Tuning a minibinder against a TetR family regulator

The target, a TetR family transcriptional regulator from an unclassified Novosphingobium: MATRIKKGNREDAAVRRAQIIDEAIRQIGQIGSRGFTIQGLASKCGISNAGLLHYFGSKDGVLIALVDEIESREEVIVAPLLAATKASSGNGEDAYVAMVRLLRRIIERYREIPELGRFLIVLQTDAMDPAHPAHAWFLARAEETEDLFGQLLAPWAVDAQEAARMCYALIFGLARRWYDKPESFDLGQTLERAVRAIVPFESD

The starting design, an 84-residue minibinder: SFFDLIRAIFKIAERNEDAKEFFSLFNEMFDDDSGFGHHGSSKDFEELEEELEELAKKIMKELDEDDREVFEKLLDLVEKFRRR

The site is helical. The target's Val76, Ala79, Pro80, Leu81, Leu82, Ala83, Ala84 and Ala87 form a nonpolar surface, accompanied by acidic Glu74, Glu75 and Glu144 and basic Lys86, Arg101, Arg105 and Arg109. The binder meets it with helices 1, 2 and 4. All structures and binding effects here are computed predictions rather than measurements. Substitutions are always in the binder, and each variant is made from and compared with the working design, the best so far.

1. Problem: Does binding get better or worse with F30I? Solution: Better, most likely. In helix 2, Phe30 only grazes the target's Arg105, whereas Ile30 packs against it, and the binder's Phe23 gains contact with target Lys86. A compact, branched side chain may suit the arginine's hydrocarbon stem better than a ring does. F30I is carried forward.

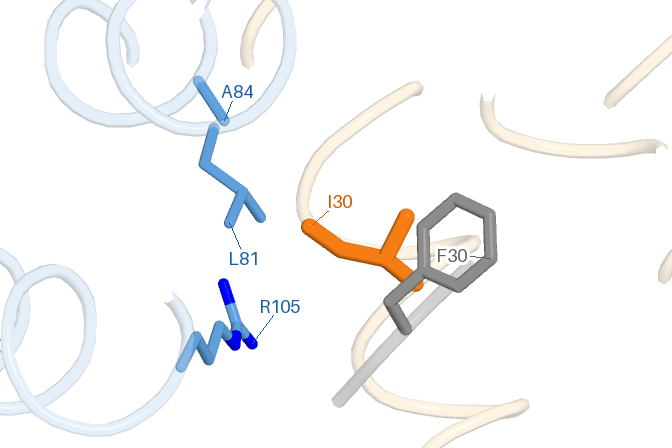
F30I beside target Leu81, Ala84 and Arg105, with the old side chain gray, the new one orange and target residues blue. In every panel, a dashed line is a polar contact in that particular model; the text counts only contacts that most of the models share.

2. Problem: Does K80F improve complementarity with the target? Solution: No, predicted binding worsens. Lys80 in helix 4 lies against the target's Val76, which Phe80 scarcely reaches, and binder Phe23 loses target Lys86. The flexible lysine chain apparently settles where a rigid ring cannot.

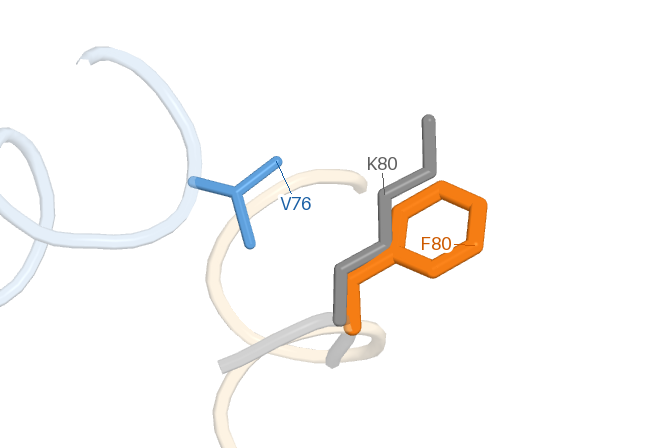
K80F beside target Val76.

3. Problem: Does L5I improve or worsen binding? Solution: It is predicted to worsen it. Both isomers pack against the target's Glu75 from helix 1, but the binder's Val78 loses target Pro80. Branching nearer the backbone may shift the helices, though the local contact explains little.

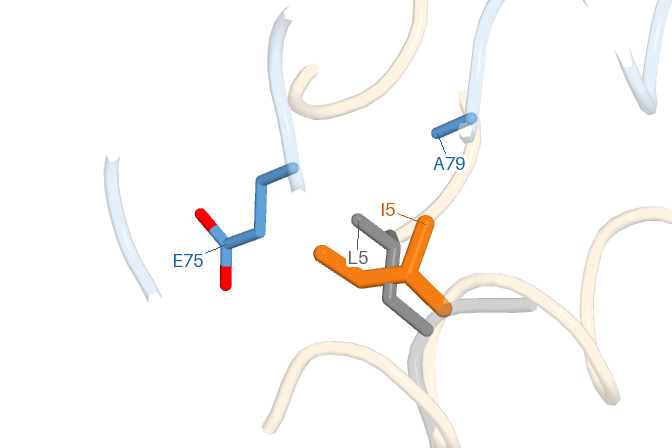
L5I beside target Glu75 and Ala79.

4. Problem: How does I30Y compare with the working design? Solution: It probably underperforms by a wide margin. Ile30 rests on the target's Arg105, while the tyrosine variant has no reliable binding pose. As with phenylalanine, a ring may be too bulky here.

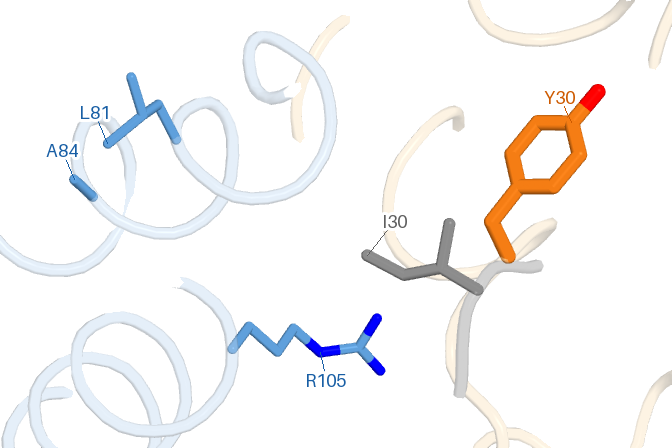
I30Y beside target Leu81, Ala84 and Arg105.

5. Problem: Would R7K leave the binder binding any differently? Solution: Essentially no differently, in the prediction. Either residue forms a salt bridge from helix 1 to the target's Glu144, suggesting that both ways of supplying positive charge serve. Arg7 stays.

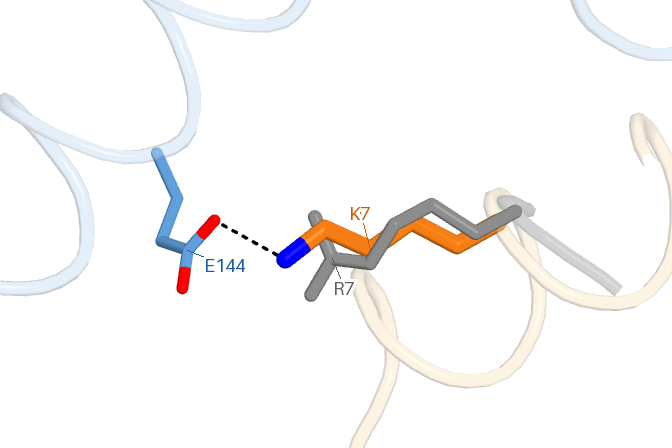
R7K beside target Glu144.

6. Problem: Does L77N retain, exceed or fall short of the working design's binding? Solution: It is expected to retain it. Asn77 in helix 4 keeps leucine's packing on the target's Glu75 and Val76 and adds a hydrogen bond to the Glu75 backbone, while binder Asp31 loses a salt bridge to target Arg105. Gain and loss may cancel. Leu77 stays.

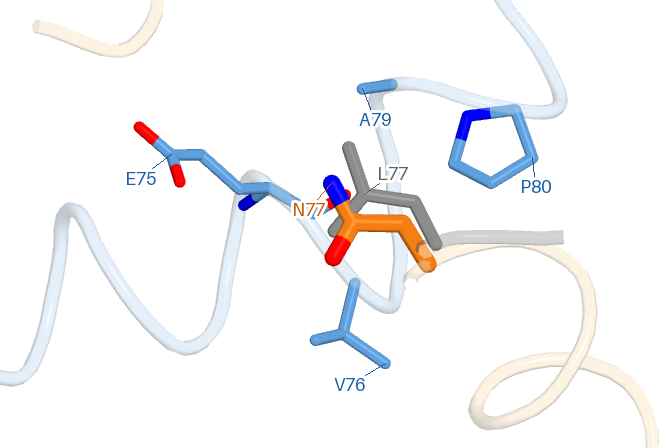
L77N beside target Glu75, Val76, Ala79 and Pro80.

7. Problem: Is binding better or worse with S24Q+I30Y? Solution: Worse, most likely. In helix 2, Gln24 hydrogen-bonds to the backbone of the target's Ala87, where Ser24 merely packs, but Tyr30 finds no lasting contact in place of isoleucine's with target Arg105. The binder's Ala13 and Phe23 lose target Lys86, and its Asp31 loses Arg105. Since I30Y alone fares worse still, tyrosine is the likely liability.

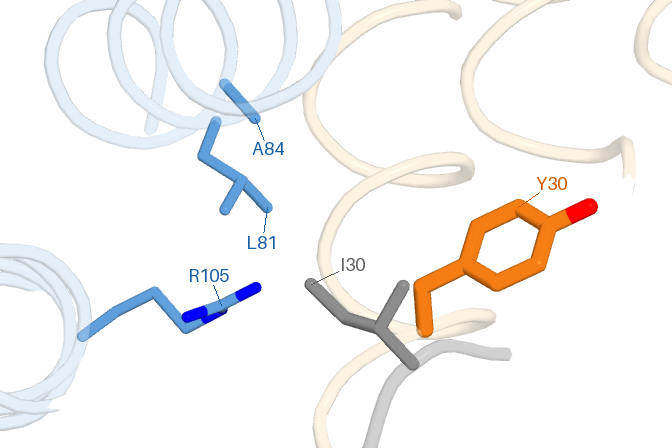
I30Y from this variant beside target Leu81, Ala84 and Arg105.

8. Problem: Does D18N improve the fit to the target? Solution: No, modelled binding is about unchanged. Neither residue at this helix 2 position holds a target contact, which probably makes the charge dispensable. The binder's Phe23 and Val78 lose target Lys86 and Pro80, respectively, without evident cost. Asp18 stays.

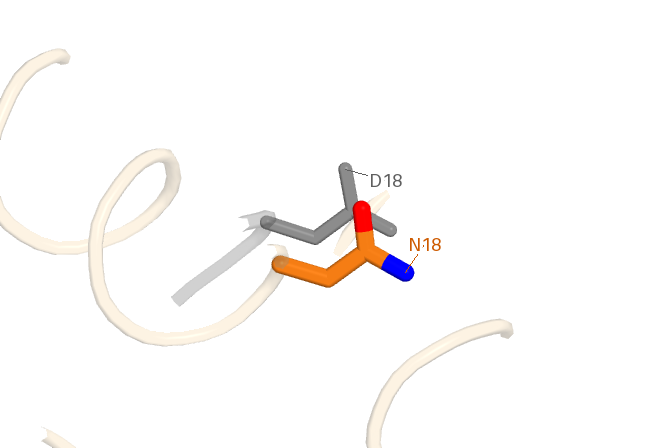
D18N, with no target residue near enough to be drawn.

9. Problem: Will F3N strengthen or weaken binding? Solution: It is predicted to weaken it. Phe3 in helix 1 covers the target's Glu144 and Thr145; Asn3 touches only Glu144, hydrogen-bonding to its backbone. Binder Phe81 gains target Val76, but the binder's Phe2, Leu5 and Arg7 lose target Glu74, Glu75 and Glu144, respectively. The ring seems to seat this whole end of the helix.

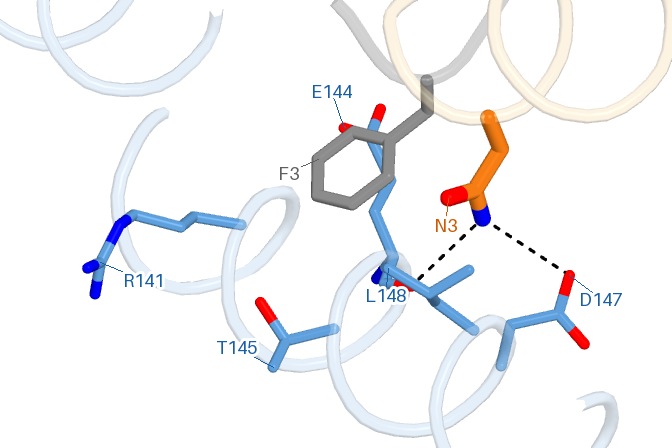
F3N beside target Arg141, Glu144, Thr145 and Leu148.

10. Problem: How does K73V+L74I measure up to the working design? Solution: It probably does far worse. In helix 4, Lys73 forms a salt bridge with the target's Glu75 and Leu74 packs on its Ala83; the variant cannot be placed with confidence. Valine removes the charge, and both new residues are beta-branched, which helices tend to disfavor, but the blame cannot be divided.

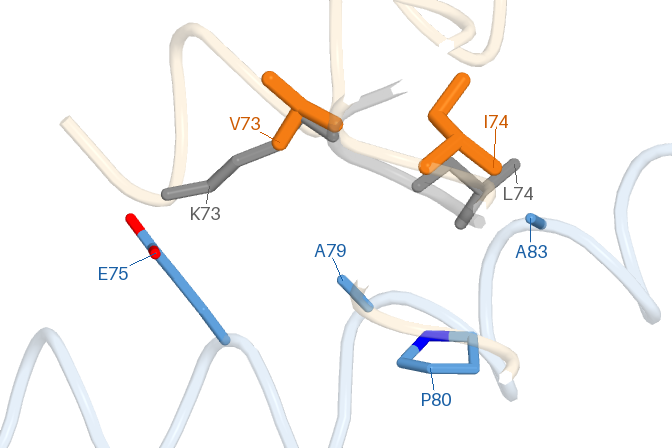
K73V+L74I beside target Glu75, Ala79, Pro80 and Ala83.

11. Problem: Would I30N change how the binder holds the target? Solution: Yes, it is expected to bind more weakly. Isoleucine's packing on the target's Arg105 gives way to a backbone hydrogen bond. The binder's Asp31 loses that arginine, and its Ala13 and Phe23 lose target Lys86. With the aromatic results, this suggests position 30 needs nonpolar character as well as modest size.

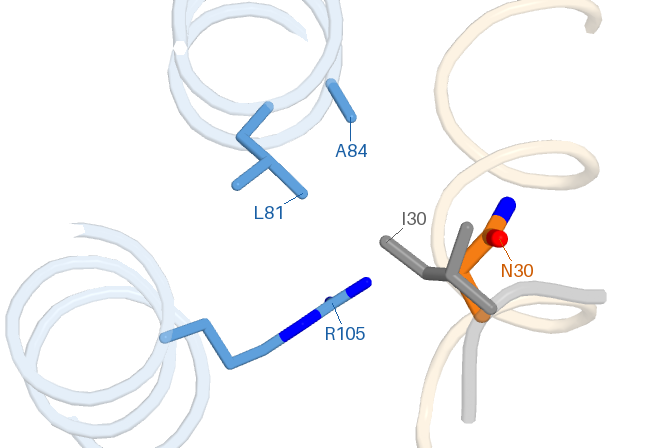
I30N beside target Leu81, Ala84 and Arg105.

12. Problem: Does F2N+F23Y match, exceed or fall short of the working design? Solution: Its predicted binding falls far short. Phe2 in helix 1 spans the target's Glu74, Glu75, Val78 and Ala79, and Phe23 in helix 2 meets its Ala83 and Lys86. The variant has no dependable pose. Losing one ring or burying a hydroxyl on the other could each be responsible.

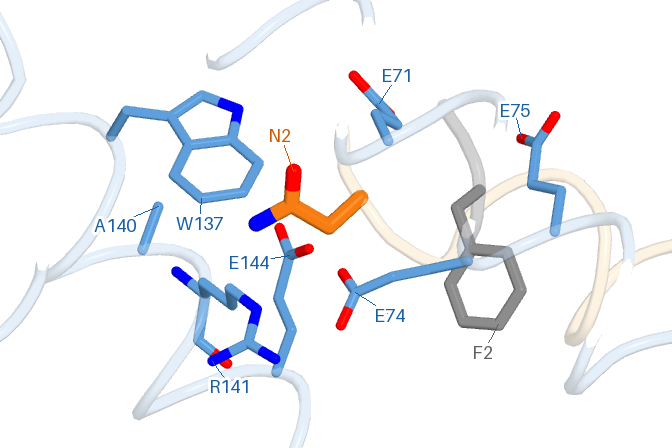
F2N from this variant beside target Glu71, Glu74, Glu75 and Arg141.

13. Problem: Does binding get worse or better with F81L? Solution: Worse, most likely. From helix 4, Phe81 reaches the target's Pro80, Leu81 and Arg109, while leucine keeps only Pro80, and binder Phe23 loses target Lys86. This spot appears to need the ring's breadth.

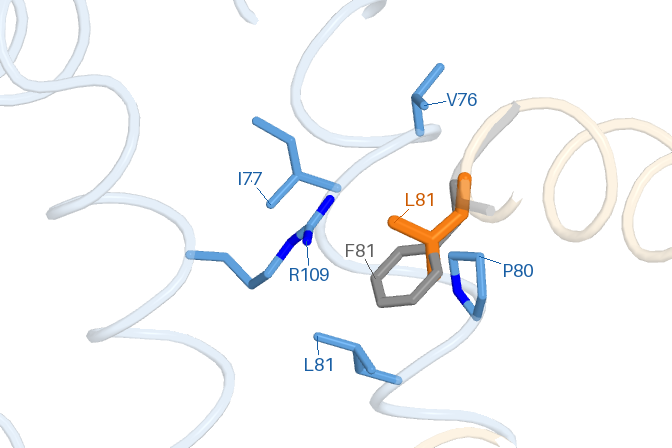
F81L beside target Pro80, Leu81 and Arg109.

14. Problem: Does F2D+S24T improve complementarity? Solution: No, predicted binding worsens sharply, leaving no trustworthy pose. The variant replaces both Ser24, which rests on the target's Ala87, and the broadly packed Phe2. Aspartate beside target Glu74 and Glu75 plausibly causes repulsion, although neither substitution is tested alone.

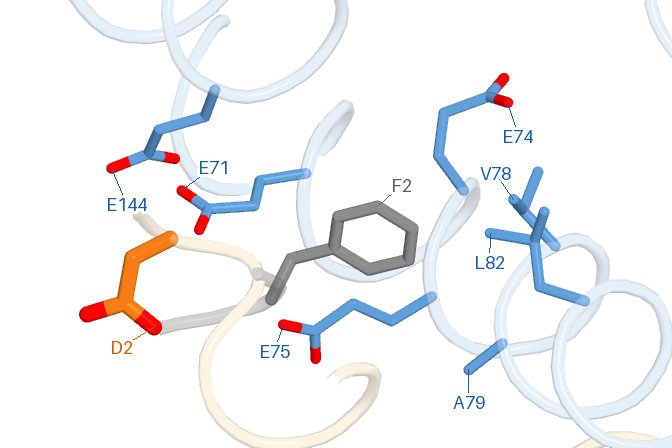
F2D from this variant beside target Glu71, Glu74, Glu75 and Val78.

15. Problem: Does A13I help or harm binding? Solution: It is predicted to help greatly. Ala13 in helix 1 touches only the target's Lys86; Ile13 also reaches Ala83 and Ala87, apparently filling spare room over these small residues. Nearby, binder Glu14 gains packing on target Lys86, Phe23 trades that lysine for target Ala84, and binder Asn27 gains a hydrogen bond to target Arg101. The binder's Phe2 and Asp31 lose target Ala79 and Arg105, respectively. A13I joins the working design.

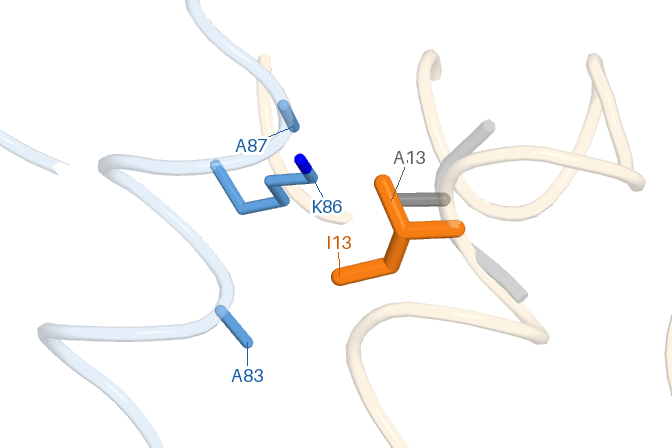
A13I beside target Ala83, Lys86 and Ala87.

16. Problem: How does S1N+N27L compare with the working design? Solution: It probably matches it. In the opening loop, either residue just brushes the target's Glu71. Leu27 in helix 2 keeps asparagine's packing on target Ala84 but cannot hydrogen-bond to target Arg101, while binder Phe3 gains target Arg141. That hydrogen bond may be worth little, or its loss may be offset. Neither substitution is kept.

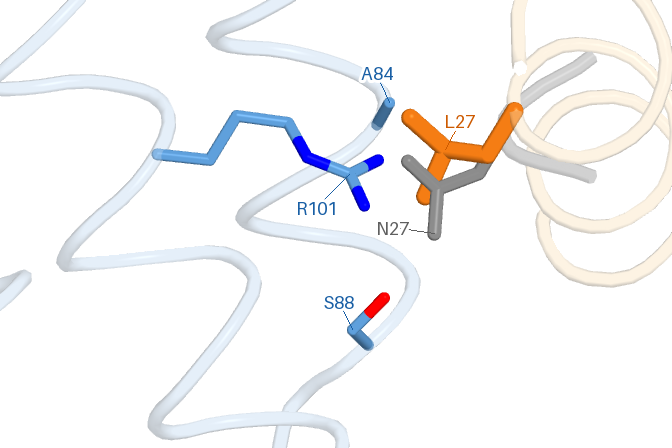
N27L from this variant beside target Ala84, Ser88 and Arg101.

17. Problem: Would N27D+R84L bind any differently? Solution: Yes, more strongly, by prediction. Asp27 exchanges asparagine's packing and hydrogen bond for salt bridges with the target's Arg101 and Arg105. In the terminal loop, Arg84 has no stable contact, whereas Leu84 packs on target Val76 and Arg109. The binder's Phe3, Ile30 and Phe81 also pick up target Arg141, Arg105 and Arg109, respectively. Charge pairing and added packing may both contribute, and the pair is carried forward.

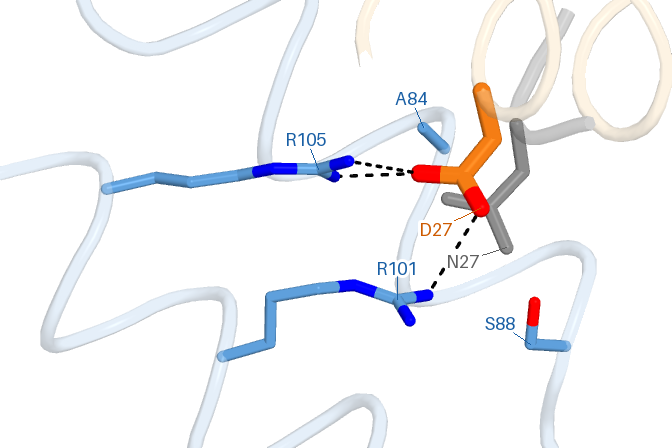
N27D from this variant beside target Ala84, Arg101 and Arg105.

18. Problem: Does D27W+L77K retain, exceed or fall short of the working design's binding? Solution: It is expected to fall far short. Trp27 packs on the target's Leu81, Ala84 and Arg101 but forfeits aspartate's salt bridges. Lys77 keeps leucine's contacts, adds target Pro80 and pairs with target Glu75, which binder Lys73 loses. Binder Leu74 gains target Ala79, while the binder's Phe2 and Ile30 lose target Glu74 and Arg105. The extra packing seems poor compensation for the lost charge pairs, though neither substitution is isolated.

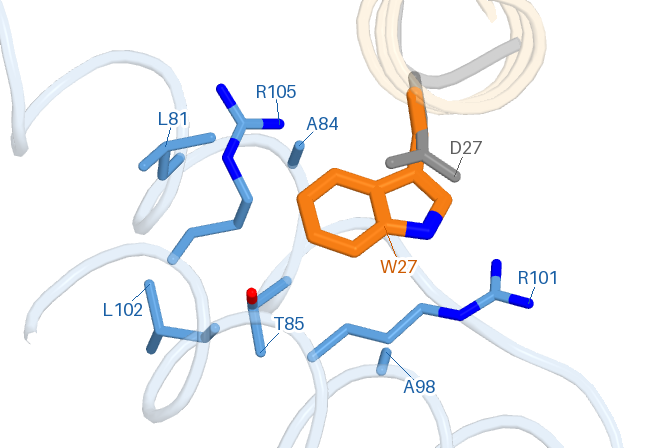
D27W from this variant beside target Leu81, Ala84, Arg101 and Arg105.

The best design overall carries A13I+N27D+F30I+R84L. It has a confidently modelled interface and is predicted to bind far better than the starting design.

Its sequence: SFFDLIRAIFKIIERNEDAKEFFSLFDEMIDDDSGFGHHGSSKDFEELEEELEELAKKIMKELDEDDREVFEKLLDLVEKFRRL

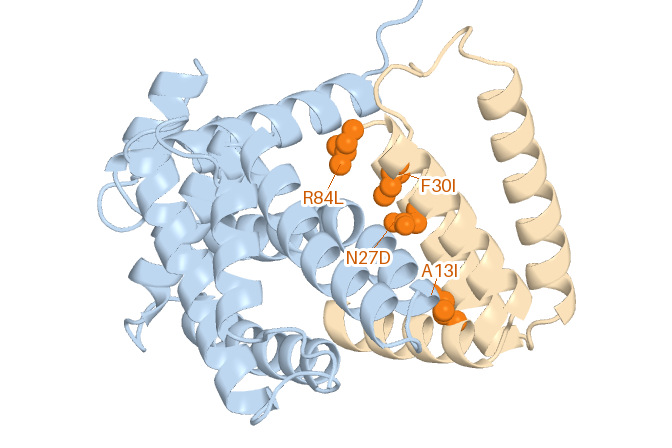
The final complex, with the target pale blue, the binder pale orange and side chains differing from the start as orange spheres.

For this target, the predictions favor nonpolar packing fitted to the available space, supported by complementary charges. On the binder, that means isoleucine at 13 over the target's Ala83, Lys86 and Ala87, isoleucine at 30 against its Arg105, leucine at 5, and phenylalanine at 3 and 81. Phe2, Phe23, Lys73 and Leu74 also look worth keeping, though they are changed only in pairs. Binder Ile6, Ile9, Phe10 and Phe26 extend the packing but go untested.

The favored charges put binder Asp27 and Asp31 opposite the target's Arg101 and Arg105, arginine or lysine at 7 opposite its Glu144, and Lys73 opposite its Glu75. Binder Leu84 adds packing on target Val76 and Arg109, sharing its credit with Asp27. The predictions discourage rings at 30 and 80, a smaller side chain at 81, and trading the packing at 3 or 30 for a hydrogen bond.